# Fitting a nanobody to the loops of a cupin protein

This site sets prolines, a phenylalanine and a leucine among arginines, histidines and aspartates, so a binder must cover greasy surface without stranding the polar groups beside it. The target is a cupin domain-containing protein from Pseudomonadota, and the binder is a nanobody. All structures and shifts in binding here come from computation, and none has been checked by measurement.

Target sequence: MTGPKIYRWSELPREDVRPGVSRTAFRGENSVMVMNWLEPGMEKRPHSHPFEQLAYILSGRVRFEIGDEVVEVGAGEVLRIPPDVVHCGEAMGDEVAVNLDVFAPPRADYLHLTRYQDEDFG

Starting nanobody: QVQLQESGGGLVQAGGSLRLSCVASGRTIEDDYTVWFRQAPGKERKFVAAIYKEYTVYAESVKGRFTISRDNAKNTVHLQMNSLKPEDTAVYYCHSYDVDTYDQYWGKGTQVTVSS

The predicted pose of the binder on its target:
């Protein structure tokens, strides 16, 4: 019997991106969600990309530098990072920050993290 | 010096086909995240298709009509565009992204014009 599958973020395959940063992903047909774990003391890596990024903080606090602005975002808060704007985030305090990013359309460079969904999509 | 050079654009009648190429020099793009974007005059740049390793993604408006592929021997990414519509008229840009360093590269674009 095949029906909807329920996944748990904590059980998904996770990759280490850089010191203090790891992530996993979950895809739909027209979007991808990327869950990031940001350790205190993490390596900051300012960057930009030609895609907007919707960032939701699930737990902890993250300091975002977005262009010339600096904001601190905590659990339950969201923000939009426009395309082509240089940004970086860093975990604040002594706890791991958990940040969910949403991209639509999906970024192909995250799809290797979603192979566990291949049976759902055929 | 890294360069991306698009080619293959032109004028075509609706229903026709074009094949765009993006040739890279100065780096190997086999493991890059490579994207075709398009931009019509006065409009925002729009995502068309992307390729990373064996993974491809398409904008909904082009699914089933466009195909992205990569020829590693020629360090080239292609966009095969079939069943073209006037709405596909735009400058098409190749973008390549190094997923490890976050370095980005853009081509200068190639014009595609689809007449009705």
């Amino acid at each position: 019997m095949t029906g909807p599958k329920i996944y748990r973020w904590s059980e998904l395959p996770r990759e280490d991106v850089r010191p203090g940063v790891s992530r996993t992903a979950f895809r739909g047909e027209n979007s991808v969600m990327v869950m990031n774990w940001l350790e205190p003391g993490m390596e900051k890596r300012p960057h930009s990309h030609p895609f907007e990024q919707l960032a939701y903080i699930l737990s902890g606090r993250v300091r975002f530098e977005i262009g010339d602005e600096v904001v601190e975002v905590g659990a339950g808060e969201v923000l939009r990072i426009p395309p082509d704007v240089v940004h970086c985030g860093e975990a604040m305090g002594d706890e791991v920050a958990v940040n969910l990013d949403v991209f639509a359309p999906p970024r192909a460079d995250y799809l290797h993290l979603t192979r566990y969904q291949d049976e759902d999509f055929g | 010096q890294v360069q991306l050079q698009e080619s293959g654009g032109g004028l075509v009648q609706a229903g026709g086909s074009l094949r765009l190429s993006c040739v890279a020099s100065g780096r190997t793009i086999e493991d890059d995240y490579t994207v075709w974007f398009r931009q019509a005059p006065g409009k925002e740049r729009k995502f068309v298709a992307a390729i990373y390793k064996e993974y491809t993604v398409y904008a909904e408006s082009v699914k089933g009509r466009f195909t992205i592929s990569r020829d590693n021997a020629k360090n080239t990414v292609h966009l095969q565009m079939n069943s073209l519509k006037p709405e596909d008229t735009a400058v098409y840009y190749c973008h390549s992204y190094d997923v490890d360093t976050y370095d980005q590269y853009w081509g200068k674009g190639t014009q595609v014009t689809v007449s009705s």

Numbering is sequential along each chain, not by an antibody scheme. Changed residues are always the nanobody's, and the residues they contact are the target's. Each variant is built on the reference, the best design so far.

## Variant 1

Tyr33 goes to Ser, Tyr55 to Asp and Tyr102 to Gly. In CDR1, Tyr33 lies against Phe51, Arg107, Ala108 and Asp109. In CDR2, Tyr55 covers Leu111 and His112 and hydrogen-bonds to Arg115. In CDR3, Tyr102 hydrogen-bonds to Arg18 and rests on Arg45 and His47.

Think of the set as a large predicted upgrade; it becomes the reference. Ser33 touches only Asp109, Asp55 keeps Leu111 and forms a salt bridge with Arg115, and Gly102 has no steady partner. Relief of crowding at 33 or the new charge pair could be responsible, but they cannot be separated.

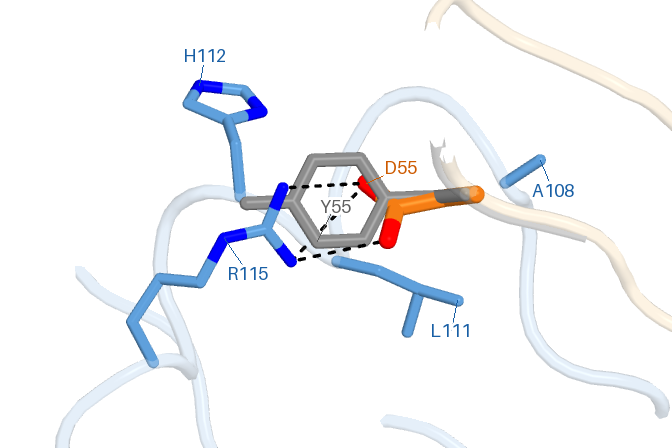
Tyr55 to Asp near Leu111, His112 and Arg115, with the old side chain gray, the new one orange and target residues blue. Throughout, dashed lines are the polar contacts of just the one model drawn; only those that persist from model to model count as bonds in the text.

## Variant 2

Val35, a CDR1 residue resting on Phe51, goes to Phe.

Against the reference, predicted binding is far worse. The new ring still meets Phe51 and finds no other partner, so it probably brings more bulk than this spot accommodates.

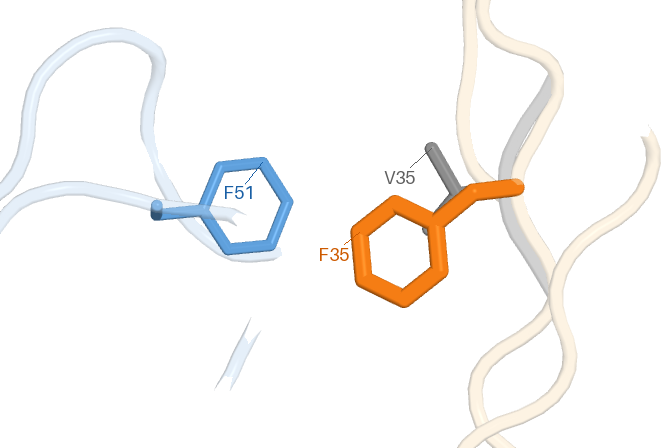
Val35 to Phe beside the target's Phe51.

## Variant 3

Tyr52 goes to Asn, Asp55 to Tyr, Val57 to Phe and Gln104 to His. In CDR2, Tyr52 covers Ala108 and Asp109, Asp55 meets Leu111 and Arg115, and Val57 touches Ala108. Gln104, in CDR3, hydrogen-bonds to Ser48, including its backbone.

Computed binding heads sharply downward. No reliable pose emerges, so there are no new contacts to interpret.

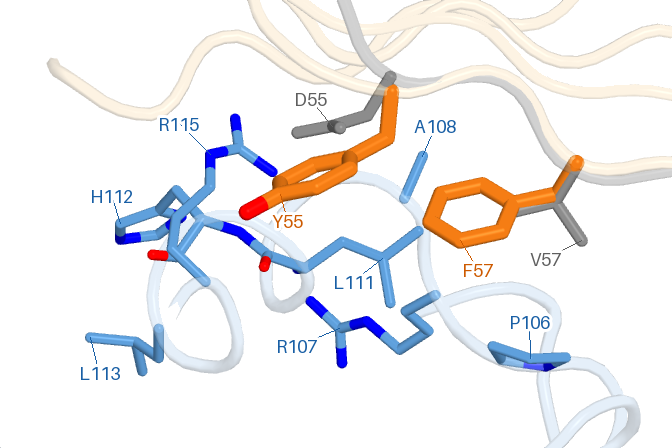
Asp55 to Tyr and Val57 to Phe, overlaid on the reference pose near Ala108, Leu111 and Arg115.

## Variant 4

Val35 goes to Tyr, Asp55 to Ala, Val57 to Ile and Gln104 to Asn. The old residues meet Phe51, Leu111 and Arg115, Ala108, and Ser48, respectively.

This binder is predicted to be looser than the reference. Tyr35 adds a hydrogen bond to the Ala108 backbone, Ile57 also reaches Pro106 and Leu111, and Asn104 keeps the Ser48 bonds. Ala55 loses the salt bridge, and that loss or the bulk at 35 may outweigh the additions.

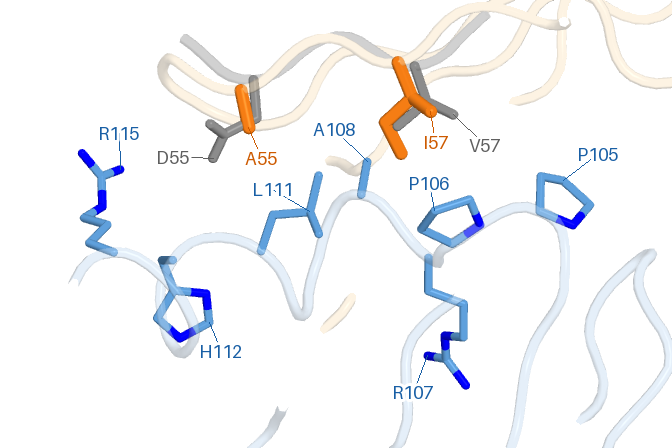
Val57 to Ile and Asp55 to Ala near Pro106, Ala108, Leu111 and Arg115.

## Variant 5

Ile51 goes to Phe, Tyr52 to His, Thr56 to Asn and Tyr97 to Met. Tyr52 lies on Ala108 and Asp109. Ile51 only grazes Ala108, Thr56 grazes Leu111, and Tyr97, in CDR3, brushes His47, Ser48, Arg107 and Asp109.

The set amounts to a large predicted downgrade. Positions 51 and 52 keep their partners, Asn56 has no steady one, and Met97 brushes only Arg107 and Asp109. Such small differences do not explain the drop.

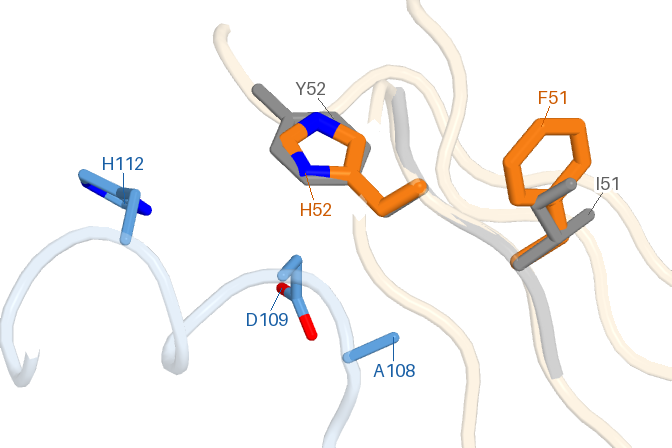
Tyr52 to His and Ile51 to Phe near Ala108 and Asp109.

## Variant 6

Tyr52 goes to Trp, Asp55 to Gly, Val57 to Leu and Val99 to Thr. The old residues line the target's Ala108 to Arg115 helical stretch, with Val99 reaching Asp109 from CDR3.

Modelled binding is judged far worse, and the complex cannot be placed with confidence. Enlarging two side chains while removing the Arg115 partner may spoil the fit.

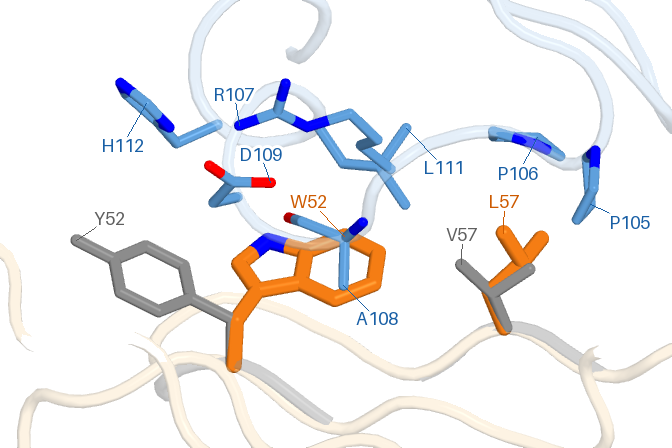
Val57 to Leu and Tyr52 to Trp, overlaid on the reference pose near Pro106, Ala108 and Asp109.

## Variant 7

Ser33 goes to Gly, Tyr52 to Asp and Asp55 to Asn. Ser33 and Tyr52 both touch Asp109, while Asp55 pairs with Arg115.

The predicted direction is steeply down, without a trustworthy pose. Asp52 would put a carboxylate near Asp109, a plausible liability.

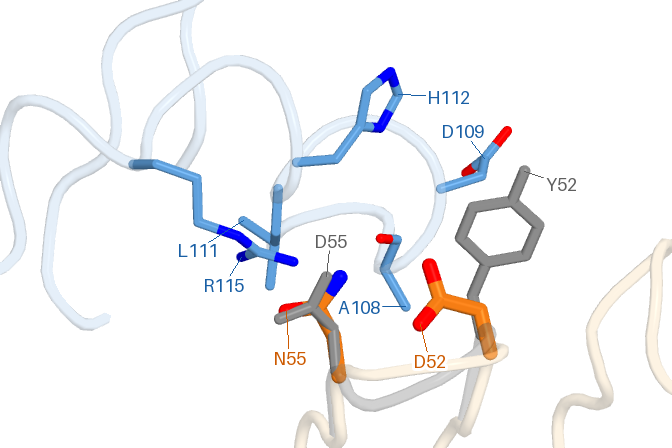
Asp55 to Asn and Tyr52 to Asp, overlaid on the reference pose near Asp109 and Arg115.

## Variant 8

Gln104, hydrogen-bonded to Ser48, goes to Asn on its own.

The variant is expected to bind more tightly and becomes the reference. Asn104 makes the same bonds, so the contacts do not explain the gain. Perhaps the shorter arm presents its amide with less freedom to lose. The loss in variant 4 therefore probably arises from the other changes there.

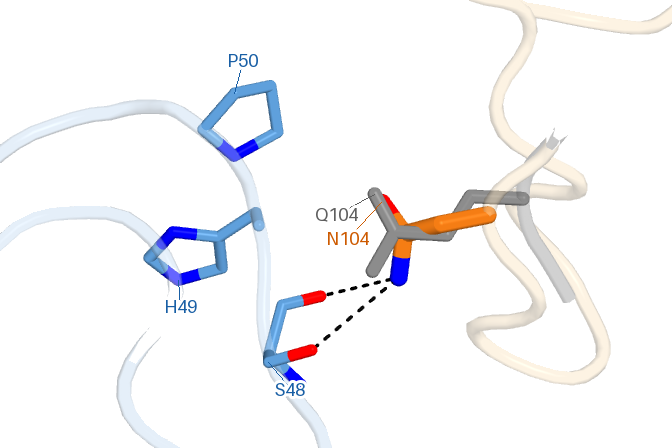
Gln104 to Asn beside Ser48, His49 and Pro50.

## Variant 9

Ser33 goes to His, Val57 to Trp and His95 to Tyr. Ser33 touches Asp109, Val57 now lies on Pro106 and Ala108, and His95, in CDR3, rests on Pro50.

Think of this as a major predicted setback. No dependable pose is found; all three side chains grow, so crowding is a reasonable guess.

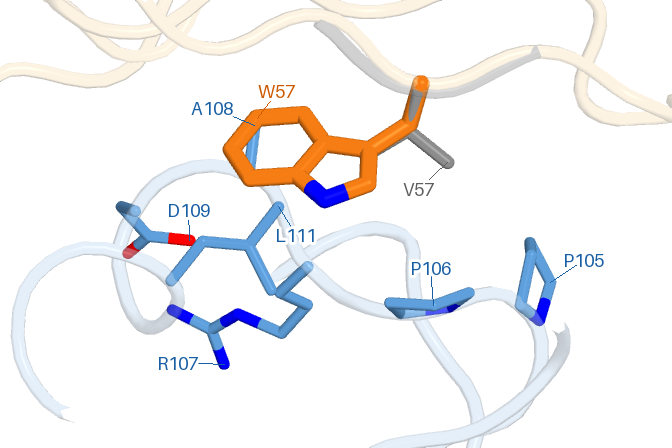
Val57 to Trp, overlaid on the reference pose near Pro106, Ala108 and Leu111.

## Variant 10

Ser33 goes to Met, Asp100 to Val and Asn104 to Leu. Ser33 meets Asp109, the backbone of Asp100 in CDR3 hydrogen-bonds to the target's Arg45, and Asn104 bonds to Ser48.

Predicted binding falls far below the reference. Met33 adds Ala108 and Val100 keeps the backbone bond, but Leu104 can only lean on Ser48. Those lost hydrogen bonds are a likely cost.

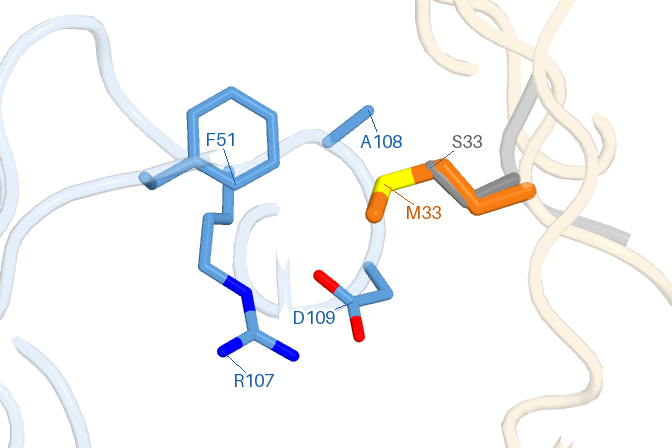
Ser33 to Met near Phe51, Ala108 and Asp109.

## Variant 11

Ser33 goes to Asn, Asp55 to Tyr, Asp100 to Lys and Gly102 to Tyr. Ser33 touches Asp109, Asp55 meets Leu111 and Arg115, Asp100 bonds to Arg45 through its backbone, and Gly102 skims Ser48.

Computed binding moves upward, and all four changes carry forward. Asn33 hydrogen-bonds to Asp109, and both tyrosines recover their starting contacts, while Lys100 only grazes Arg45. The nanobody's Lys63 gains a bond to Asn30, and its Asn104 keeps only the bond to the Ser48 backbone. No single change can take the credit, but the tyrosines' successful return suggests that variant 1 benefited mainly from replacing Tyr33.

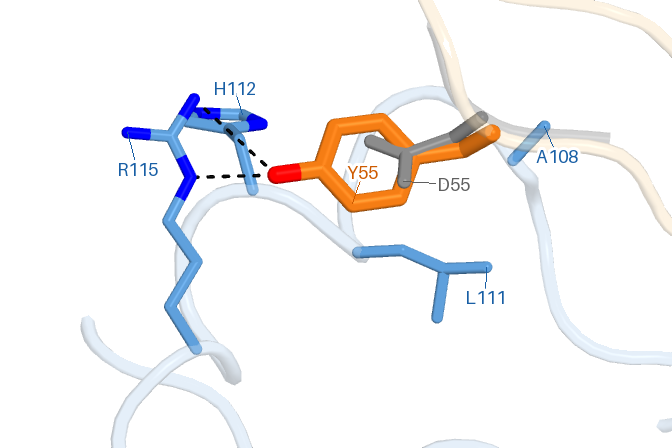
Asp55 to Tyr near Leu111, His112 and Arg115.

## Variant 12

Asn33 goes to Asp, Tyr97 to Arg and Tyr102 to Asn. Asn33 bonds to Asp109, Tyr97 now rests on His49, and Tyr102 spans Arg18, Arg45 and His47.

This binder is predicted to be much looser, and its pose is uncertain. Asp33 would face Asp109 and Arg97 would sit near Arg107, so repulsion may contribute.

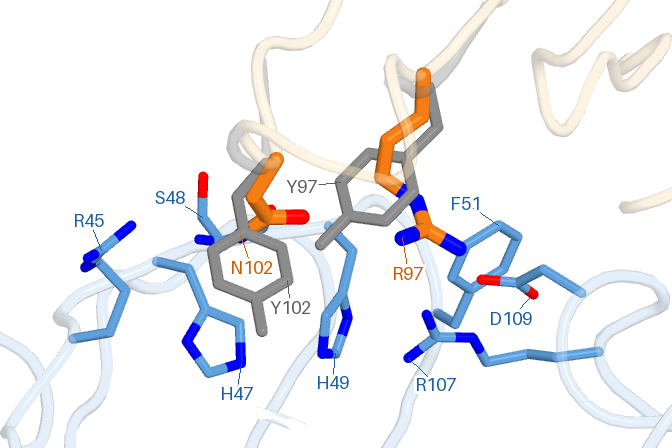
Tyr97 to Arg and Tyr102 to Asn, overlaid on the reference pose near Arg45, His47, His49 and Arg107.

## Variant 13

Tyr55 goes to Asp, Val57 to Leu and Tyr97 to Leu. Tyr55 engages Leu111, His112 and Arg115, Val57 meets Pro106 and Ala108, and Tyr97 lies on His49.

Together they are a predicted downgrade. Asp55 restores the salt bridge but gives up His112, Leu57 adds Arg107 and Leu111, and Leu97 leaves His49. The Tyr102 bond to Arg18 also disappears. Extra aliphatic contact apparently does not repay these losses.

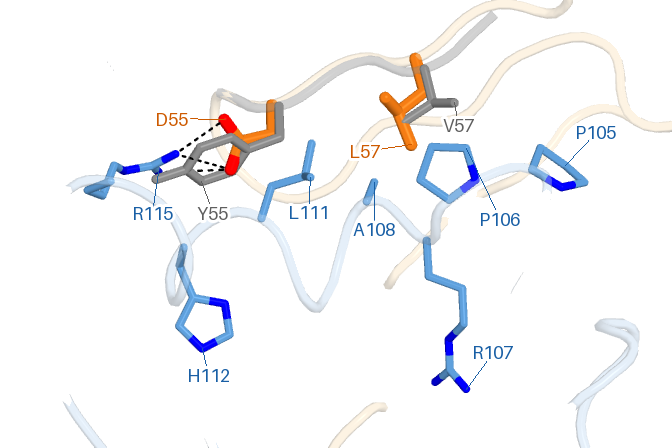
Val57 to Leu and Tyr55 to Asp near Pro106, Leu111, His112 and Arg115.

## Variant 14

Asn33 goes to Val, Tyr55 to Ile, His95 to Ile and Tyr102 to Glu. Asn33, Tyr55 and Tyr102 hydrogen-bond to Asp109, Arg115 and Arg18, respectively, and His95 sits on Pro50.

Against the reference, modelled binding is much worse. All three bonds vanish, and Ile95 scarcely reaches Pro50. New bonds, including Glu102 to His47 and Tyr97 to Arg107, seem insufficient compensation.

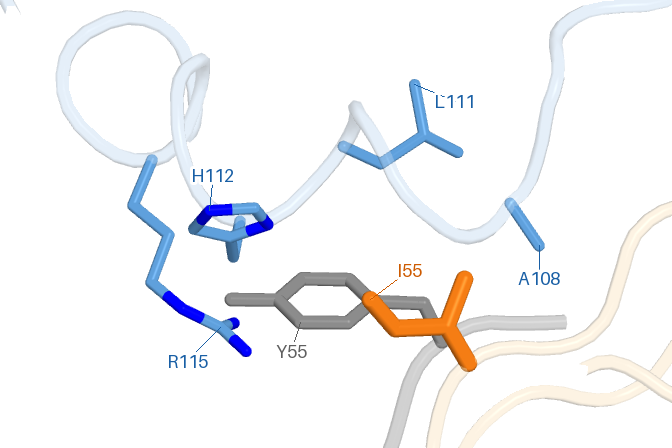
Tyr55 to Ile near Ala108, Leu111 and Arg115.

## Variant 15

Asn104, bonded to the Ser48 backbone, goes to Ile alone.

Predicted binding turns sharply downward. Ile104 hardly reaches Ser48, and the contacts of Tyr97 with His49 and Lys63 with Asn30 also go. This isolated change suggests that the hydrogen-bonding amide helps seat CDR3.

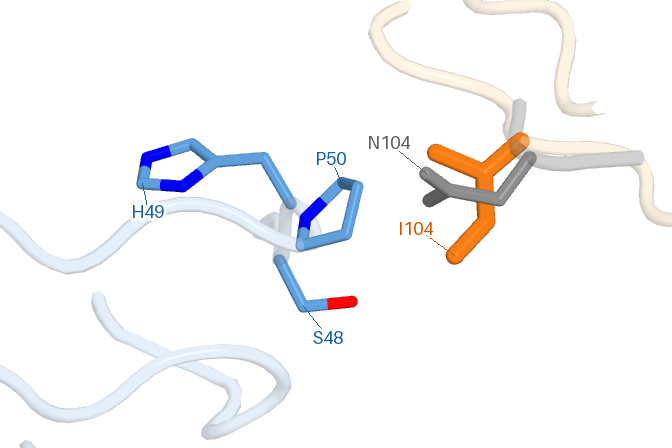
Asn104 to Ile beside Ser48, His49 and Pro50.

## Variant 16

Tyr55 goes to Gln, Tyr97 to Phe and Tyr102 to Lys. Tyr55 spans Leu111, His112 and Arg115, Tyr97 meets His49, and Tyr102 spans Arg18, Arg45 and His47.

Looser binding is expected. Phe97 retains His49, but Gln55 keeps only Leu111, and Lys102 keeps only His47 while approaching the target's Arg23. Lost ring contacts and neighbouring positive charges could both count.

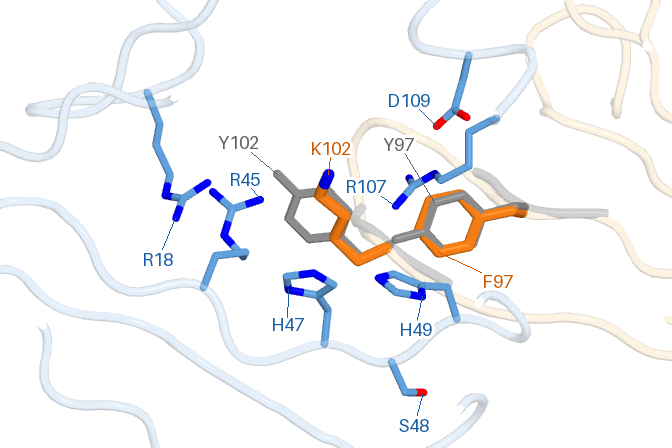
Tyr102 to Lys and Tyr97 to Phe near Arg18, Arg45, His47 and His49.

## Variant 17

Asn33 goes to Val, Tyr97 to Gln and Asn104 to Thr. The asparagines bond to Asp109 and the Ser48 backbone, and Tyr97 lies on His49.

Think of these as a large predicted step down. Both asparagine bonds are lost, as is the Val99 contact with Asp109. Gln97 leaves His49 and bonds to the Ser48 backbone, which apparently cannot replace them.

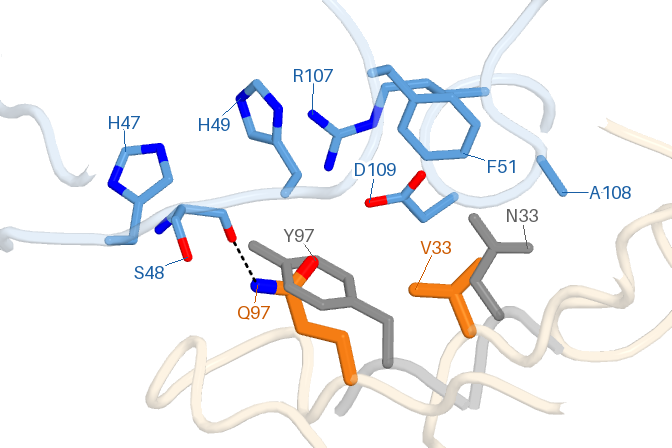
Tyr97 to Gln and Asn33 to Val near Ser48, His49 and Asp109.

## What the target wants

The best design is variant 11, predicted to bind far better than the start, with a confidently modelled interface. Its net changes are Tyr33 to Asn, Asp100 to Lys and Gln104 to Asn.

Final nanobody: QVQLQESGGGLVQAGGSLRLSCVASGRTIEDDNTVWFRQAPGKERKFVAAIYKEYTVYAESVKGRFTISRDNAKNTVHLQMNSLKPEDTAVYYCHSYDVKTYDNYWGKGTQVTVSS

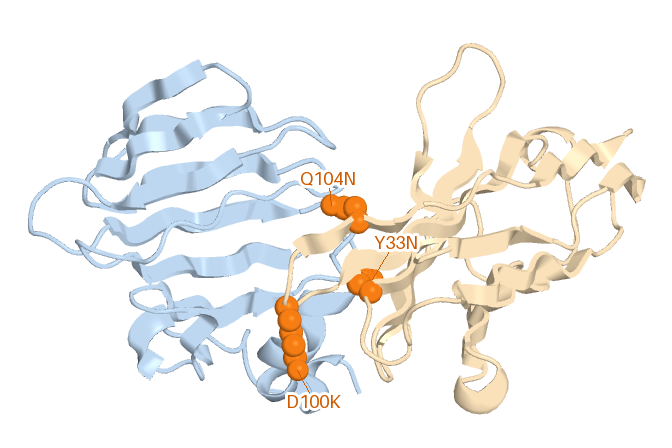
The final complex, with the target pale blue, the nanobody pale orange and side chains that differ from the start as orange spheres.

The predictions favor short amides at nanobody position 104, for the target's Ser48 backbone, and at 33, for its Asp109. They favor tyrosines at 52, 55, 97 and 102, lying respectively on Ala108 and Asp109, on Leu111 and His112 with a bond to Arg115, on His49, and on His47 with a bond to Arg18. Aspartate is a workable alternative at 55. Of these preferences, only the one at 104 is tested in isolation.

Valines at 35 and 57 suit the target's Phe51 and Pro106. The nanobody's Phe37, Phe47, His95 and Trp106 cover the target's Pro50, Phe51 and Pro105, while its Arg45 and Glu54 pair with Asp84 and Arg115; apart from His95, these are never varied.

The predictions argue most directly against a ring at 35 or an aliphatic residue at 104. More tentatively, they discourage added bulk at 33 or 57, acids facing Asp109 and a positive charge at 102.